# Fitting an antibody to the strand and helix surface of SUMO

The antibody Fv described here covers a patch of small ubiquitin-related modifier (SUMO) where a beta strand runs beside a helix. Nonpolar side chains lie between the two, bordered by lysines and polar loops.

Target sequence: MSEEKPKEGVKTENDHINLKVAGQDGSVVQFKIKRHTPLSKLMKAYCERQGLSIRQIRFRFDGQPINETDTPSQLEMEDEDTIDVFQQSVVRGNFYFEASPSSVFP

Starting design: VH: EVQLVQSGAEVKKPGSSVKVSCKASGYTFTSYDMHWVRQAPGQGLEWIGEIITYLDTANYNQKFKDRATLTVDKSTSTAYMELSSLRSEDTAVYYCARSDDLELLDDEFDIWGQGTLVTVSS VL: DIQMTQSPSSVSASVGDRVTITCKASQGISNYLAWYQQKPGKSPKLLIYAANKLASGVPSRFSDSGSGTDFTLTISSLQPEDFATYFCQQDYGTTLTFGGGTKVEIK

All structures here are predicted, and every verdict on binding is computed from their interfaces rather than measured.

Binder residues carry H: for the heavy chain or L: for the light chain, numbered sequentially along each chain rather than by an antibody scheme. Residues without a prefix, such as histidine H16, belong to the target. Each candidate is made from, and compared with, the template, meaning the best design so far.

At the start, CDR-H3 lays H:L104 and H:L105 across the strand and helix, while H:D33, H:D101, H:D107 and L:D91 pair with target lysines.

## Candidate 1: H:L55->R and H:L105->Y

What happens when arginine and tyrosine replace leucines in CDR-H2 and CDR-H3?

Prediction: A much weaker binder is expected. In the template, H:L55 rests against P38, S40 and E68, and H:L105 against H16, K32 and I33. The candidate cannot be placed reliably, so its contacts are unknown. Positive charge near a lysine-rich surface, or extra bulk against the strand, may be responsible.

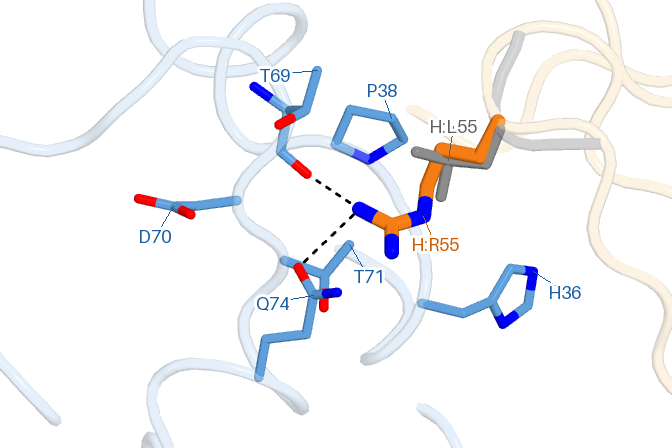
H:L55->R is shown near H36, P38 and T69, with the old side chain gray, the new one orange and target residues blue. Dashes in these pictures mark polar contacts in a single prediction; the text follows the consensus of the predictions, so the two can differ.

## Candidate 2: H:T57->I and L:D91->Y

How do isoleucine in CDR-H2 and tyrosine in CDR-L3 fare?

Prediction: They are predicted to stabilize the complex, and this becomes the template. H:T57 only grazes T69, whereas the larger, nonpolar isoleucine packs against it. L:Y91 gives up the aspartate's salt bridge to K34 but keeps the backbone hydrogen bond, and H:L105 now reaches K34 too. Better packing may outweigh that lost bridge and the lost contacts of H:Y54 with K41 and H:L102 with A45, though neither mutation can be credited alone.

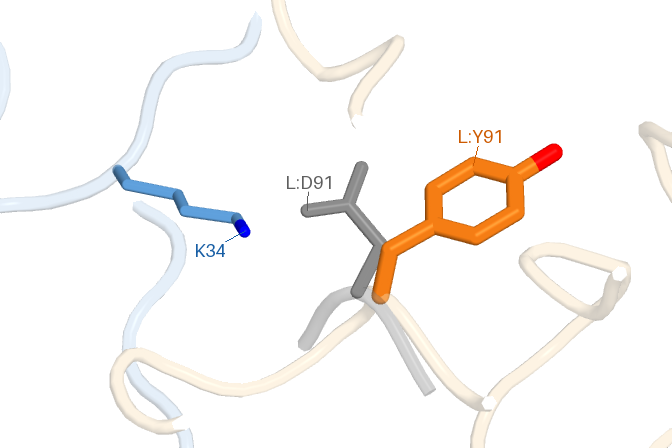
L:D91->Y is shown beside K34.

## Candidate 3: H:E50->K and L:G93->R

What do basic side chains do in CDR-H2 and CDR-L3?

Prediction: By the model, binding becomes far less likely. H:E50 has only a glancing contact with H36, while the backbone of L:G93 hydrogen-bonds to K34. No dependable pose emerges afterward. Repulsion from the target's lysines is plausible, as is the loss of glycine's backbone freedom.

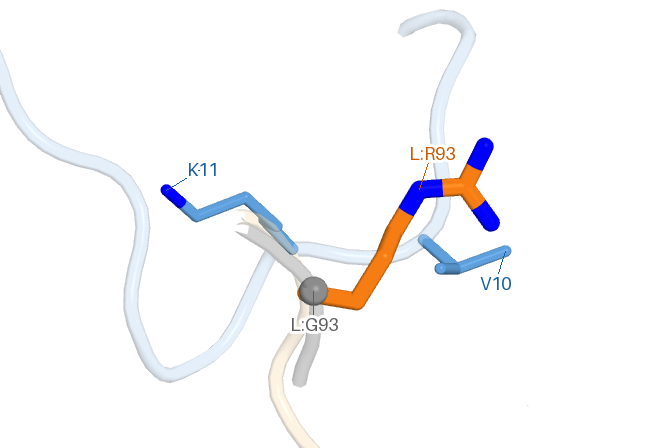
L:G93->R is shown with V10 and K11.

## Candidate 4: H:L105->V and L:Y92->F

What follows from shortening a CDR-H3 leucine and removing a CDR-L3 hydroxyl?

Prediction: This candidate is expected to be a weaker binder. Valine still touches H16, K32 and I33 but no longer reaches K34. Phenylalanine lies against N14 and H16 without the tyrosine's hydrogen bond to N14 or its backbone bond to H16. Gains elsewhere, including H:L104 against I33, apparently do not compensate.

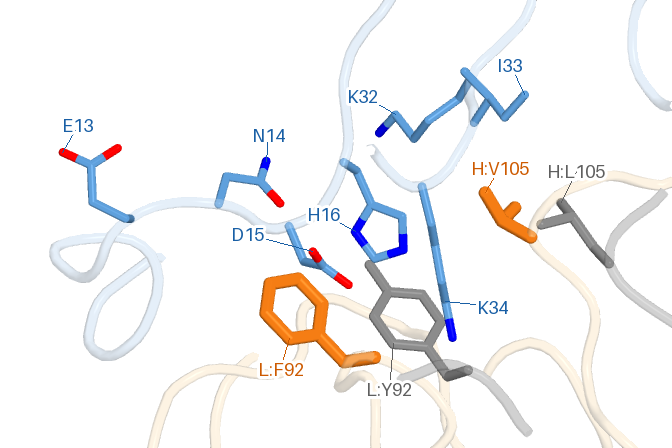
H:L105->V and L:Y92->F are shown with N14, H16, K32, I33 and K34.

## Candidate 5: H:Y54->F and H:L55->F

How does the complex respond to neighboring phenylalanines in CDR-H2?

Prediction: A stronger binder is expected, and both mutations join the template. H:F54 loses the tyrosine's hydrogen bond and packing with S40 but stays against K44. Where H:L55 touches P38 and E68, H:F55 spreads over S40, K44, I54 and E68. The binder shifts, bringing H:I57 onto E68, H:L104 onto I33 and the H:T30 backbone into a hydrogen bond with K44. The broad ring may suit I54 and the hydrocarbon stem of K44.

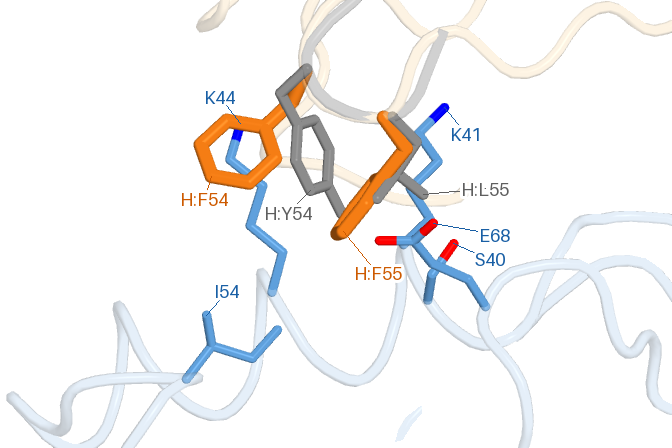
H:Y54->F and H:L55->F are shown with S40, K44, I54 and E68.

## Candidate 6: H:D101->N and H:L104->F

What if CDR-H3 trades an acid for an amide and a leucine for a ring?

Prediction: The pair is predicted to destabilize the complex severely. H:D101 forms salt bridges with K41 and K44, and H:L104 nestles among F31, I33, K41, L42 and A45. The new arrangement is too uncertain to read. Asparagine cannot supply the charge, and phenylalanine may fit poorly between strand and helix.

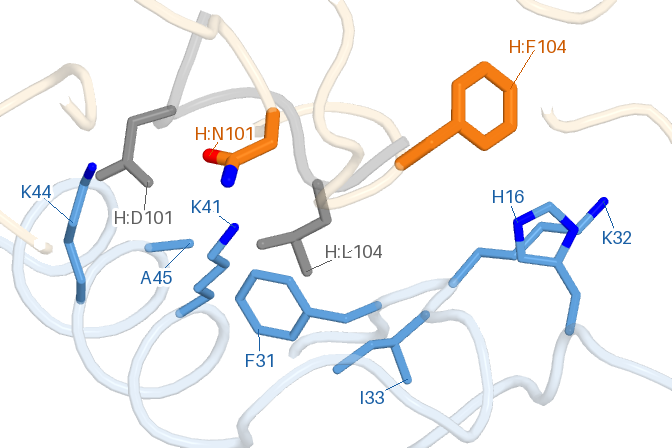
H:D101->N and H:L104->F are shown with F31, I33, K41, K44 and A45.

## Candidate 7: L:Q27->E and L:Y92->E

What comes of placing glutamates in CDR-L1 and CDR-L3?

Prediction: The model makes this candidate much less likely to bind. L:E27 gains a salt bridge to K11 where glutamine has no stable contact. However, L:E92 gives up the tyrosine's hold on N14 and H16 and sits near the like-charged D15, with a backbone hydrogen bond to H36. The binder moves, and K34 loses its bonds to H:D107 and L:G93. An acid's immediate neighbors seem to matter even on a lysine-rich surface.

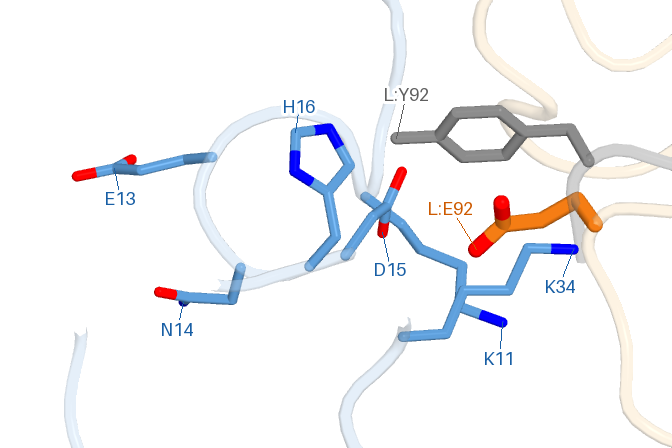
L:Y92->E is shown with N14, D15, H16 and K34.

## Candidate 8: H:F55->L and L:Y91->D

What happens when these CDR-H2 and CDR-L3 positions regain their starting residues?

Prediction: Binding is expected to be far weaker. The mutations remove the ring covering S40, K44, I54 and E68, along with the tyrosine whose backbone bonds to K34. The model finds no convincing placement. Since both restored residues make contacts in the starting design, their value probably depends on the surrounding sequence.

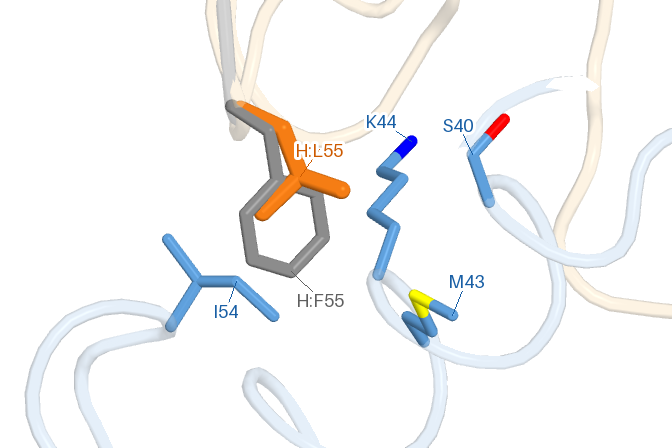
H:F55->L is shown with S40, M43, K44 and I54.

## Candidate 9: H:F54->I and H:L104->F

What results from removing a ring in CDR-H2 and adding one in CDR-H3?

Prediction: The complex is predicted to be much less stable. In the template, H:F54 leans on K44 and H:L104 fills the space between strand and helix; their replacements cannot be located with confidence. H:L104->F also appears in candidate 6, which casts suspicion on it, although neither candidate tests it alone.

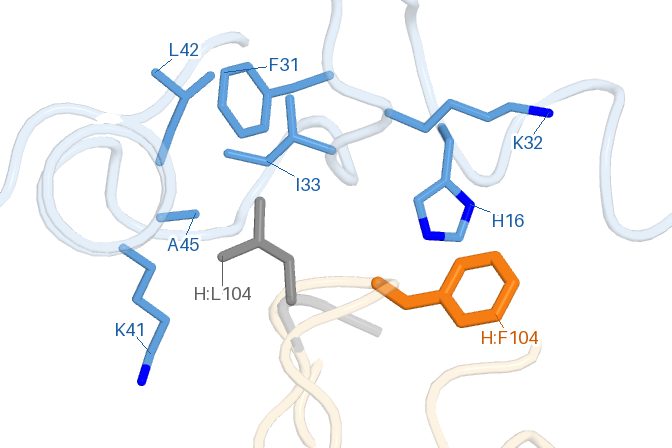
H:L104->F is shown with F31, I33, K41, L42 and A45.

## Candidate 10: L:G28->Y and L:Y91->E

How do tyrosine in CDR-L1 and glutamate in CDR-L3 affect binding?

Prediction: They make it far less likely, by the model. L:Y28 reaches V10 from a position with no lasting contact before, and L:E91 keeps the backbone bond to K34 without forming a salt bridge. Meanwhile L:Y92 loses its hydrogen bond to N14, and H:D101 comes close to the like-charged E48. These indirect costs may exceed the gains.

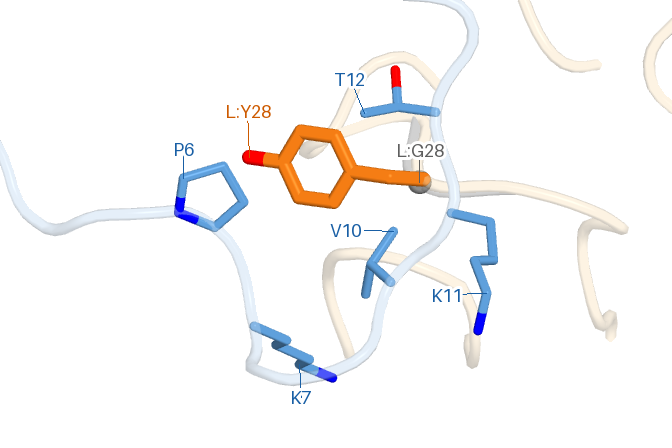
L:G28->Y is shown with K7, V10 and K11.

## Candidate 11: H:D100->Y and H:E108->Y

What if two CDR-H3 acids become tyrosines?

Prediction: This candidate is expected to be a stronger binder and becomes the template. Neither position touches the target consistently, before or after. The only new contact is H:L102 against K44, so the contacts do little to explain the result. The tyrosines might support the loop's bound shape.

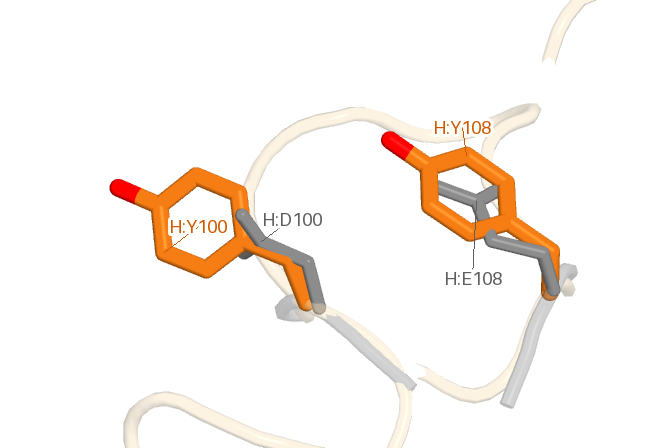
H:D100->Y and H:E108->Y are shown, with no target residue near enough to draw.

## Candidate 12: H:D101->Y and L:G28->S

How does tyrosine fare at the neighboring CDR-H3 acid, together with serine in CDR-L1?

Prediction: The mutations are predicted to destabilize the complex. H:Y101 exchanges the salt bridge with K44 for packing along K44, A45 and E48 and a hydrogen bond to E48, while H:L102 loses K44. L:S28, like the glycine, has no regular target partner. A charge at H:101 may be worth more than added surface, even though H:D33 now pairs with K44.

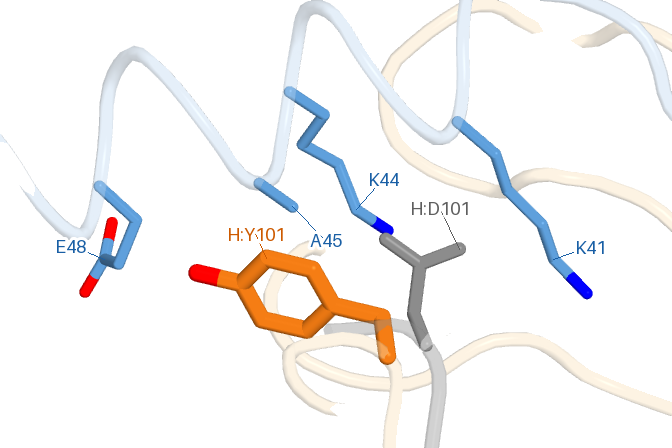
H:D101->Y is shown with K41, K44, A45 and E48.

## Candidate 13: H:F55->T and L:G93->D

What do threonine in CDR-H2 and aspartate in CDR-L3 change?

Prediction: A far weaker binder is expected. Threonine hydrogen-bonds to S40 and still touches E68, but lacks the ring's reach to K44 and I54. L:D93 keeps the backbone bond to K34 and adds no salt bridge of its own. Lost packing or lost glycine flexibility could explain the decline, which comes despite new bridges from H:E50 and H:D107 to K41.

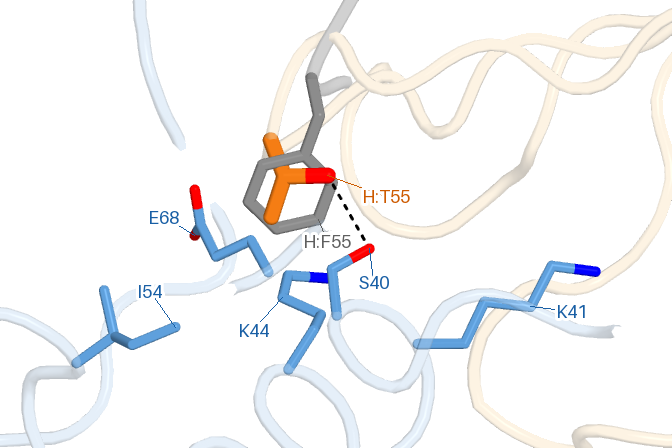
H:F55->T is shown with S40, K44, I54 and E68.

## Candidate 14: H:L102->I and H:L105->W

What happens with other nonpolar shapes at two CDR-H3 leucines?

Prediction: In the model, this candidate is much less likely to bind. H:L102 lies along the helix at K44, A45 and E48, and H:L105 covers H16 and K32 through K34. No trustworthy pose shows what replaces those contacts. Isoleucine branches nearer the backbone and tryptophan is much larger, so either could spoil a close fit.

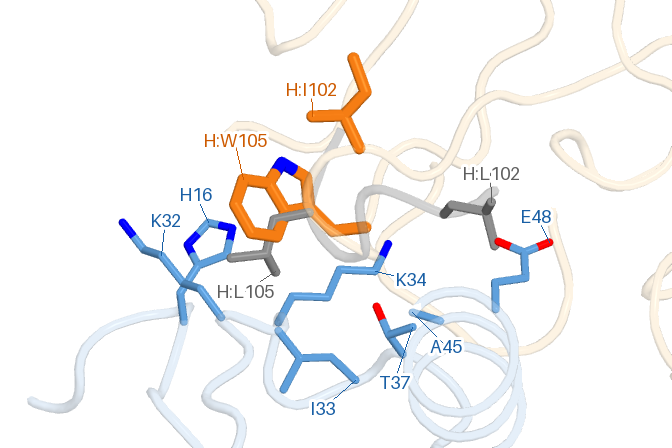
H:L102->I and H:L105->W are shown with H16, K32, K34, A45 and E48.

## Candidate 15: H:L104->R and L:I29->Y

What is the effect of arginine in CDR-H3 with tyrosine in CDR-L1?

Prediction: Strong destabilization is predicted. H:R104 abandons the leucine's contacts with F31, I33, K41 and L42 for a salt bridge with E13. L:29 makes no sustained contact in either form. The binder shifts, separating H:L105 from H16 and both H:T30 and H:L102 from K44. A new charge pair seems a poor substitute for a nonpolar anchor.

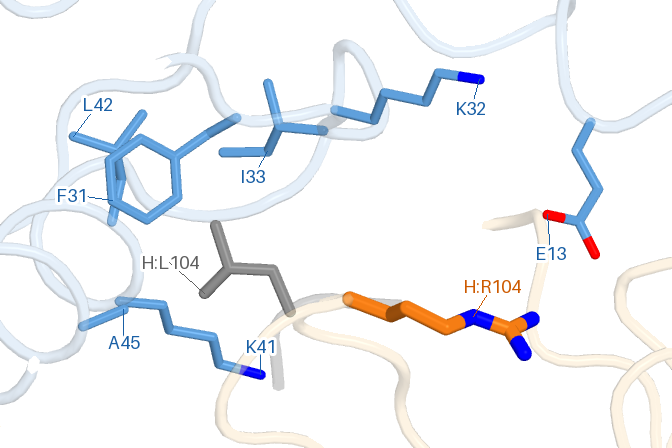
H:L104->R is shown with E13, F31, I33, K41 and L42.

## Candidate 16: H:I52->V and H:N59->Y

What if one CDR-H2 side chain shrinks while another grows?

Prediction: The result is expected to be a much weaker binder. H:I52 touches P38 and K41, whereas valine keeps only K41. H:Y59 settles against P38, which the asparagine merely brushes. The tyrosine may not replace the isoleucine's fit, but these modest changes do not explain so large a decline.

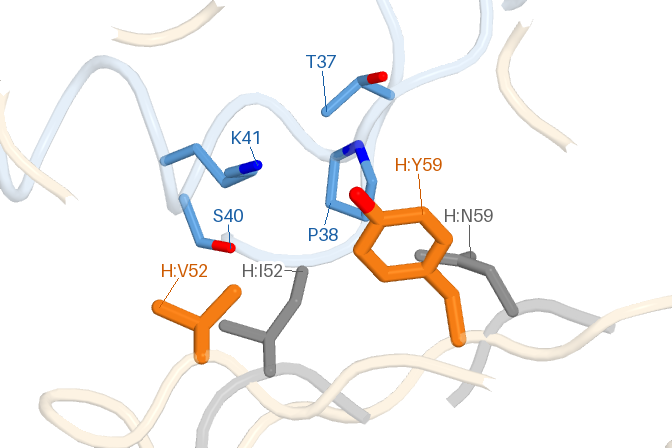
H:I52->V and H:N59->Y are shown with T37, P38, S40 and K41.

## Candidate 17: H:T30->D and L:Y91->W

How do aspartate in CDR-H1 and tryptophan in CDR-L3 perform?

Prediction: They are predicted to destabilize the complex greatly. Both positions keep their backbone hydrogen bonds, H:30 to K44 and L:91 to K34. H:L102 loses K44, while other contacts appear, including H:F54 against I54. The contacts leave the result largely unexplained, though tryptophan's bulk might disturb nearby loops.

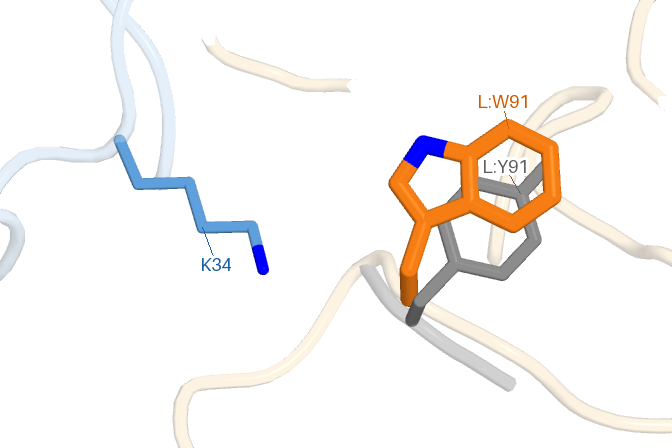
L:Y91->W is shown beside K34.

## The resulting design

Candidate 11 is the overall best and is expected to be a much stronger binder than the starting design. It carries H:Y54->F, H:L55->F, H:T57->I, H:D100->Y, H:E108->Y and L:D91->Y, and its interface is predicted with confidence.

Final sequence: VH: EVQLVQSGAEVKKPGSSVKVSCKASGYTFTSYDMHWVRQAPGQGLEWIGEIITFFDIANYNQKFKDRATLTVDKSTSTAYMELSSLRSEDTAVYYCARSYDLELLDDYFDIWGQGTLVTVSS VL: DIQMTQSPSSVSASVGDRVTITCKASQGISNYLAWYQQKPGKSPKLLIYAANKLASGVPSRFSDSGSGTDFTLTISSLQPEDFATYFCQQYYGTTLTFGGGTKVEIK

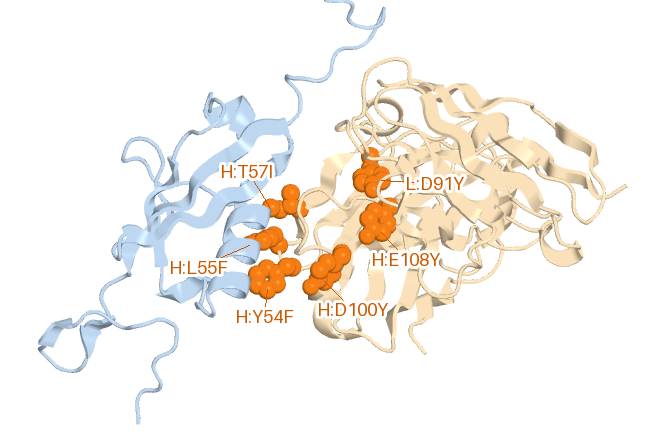
The whole complex is shown with the target pale blue, the binder pale orange and side chains that differ from the start as orange spheres.

## What does this target want from a binder?

Because the mutations come in pairs, preferences at single positions remain inferences. The predictions favor a core of leucines in CDR-H3: H:L102 on the helix, H:L104 between helix and strand, and H:L105 on the strand. Beside them, they favor nonpolar packing from CDR-H2, with H:I52 on P38, H:F54 on K44, H:F55 reaching I54 and H:I57 on E68 and T69.

Around this core, the favored design pairs H:D33 with K41, H:D101 with K44 and H:D107 with K34. Its light chain holds K34 through the backbones of L:Y91 and L:G93, and covers H16 with L:Y32 and L:Y92. Tyrosines at H:100 and H:108 are favored together despite making no steady contact.

The predictions argue against resizing the core leucines, shrinking H:I52 or H:F55, introducing basic residues at the interface, or placing acids at L:91 through L:93. They also give little reason to trade packing for an extra salt bridge: H:E50 pairs with K41 in several candidates expected to bind more weakly. What they favor is a closely fitted nonpolar center, with acids kept where they meet the target's lysines.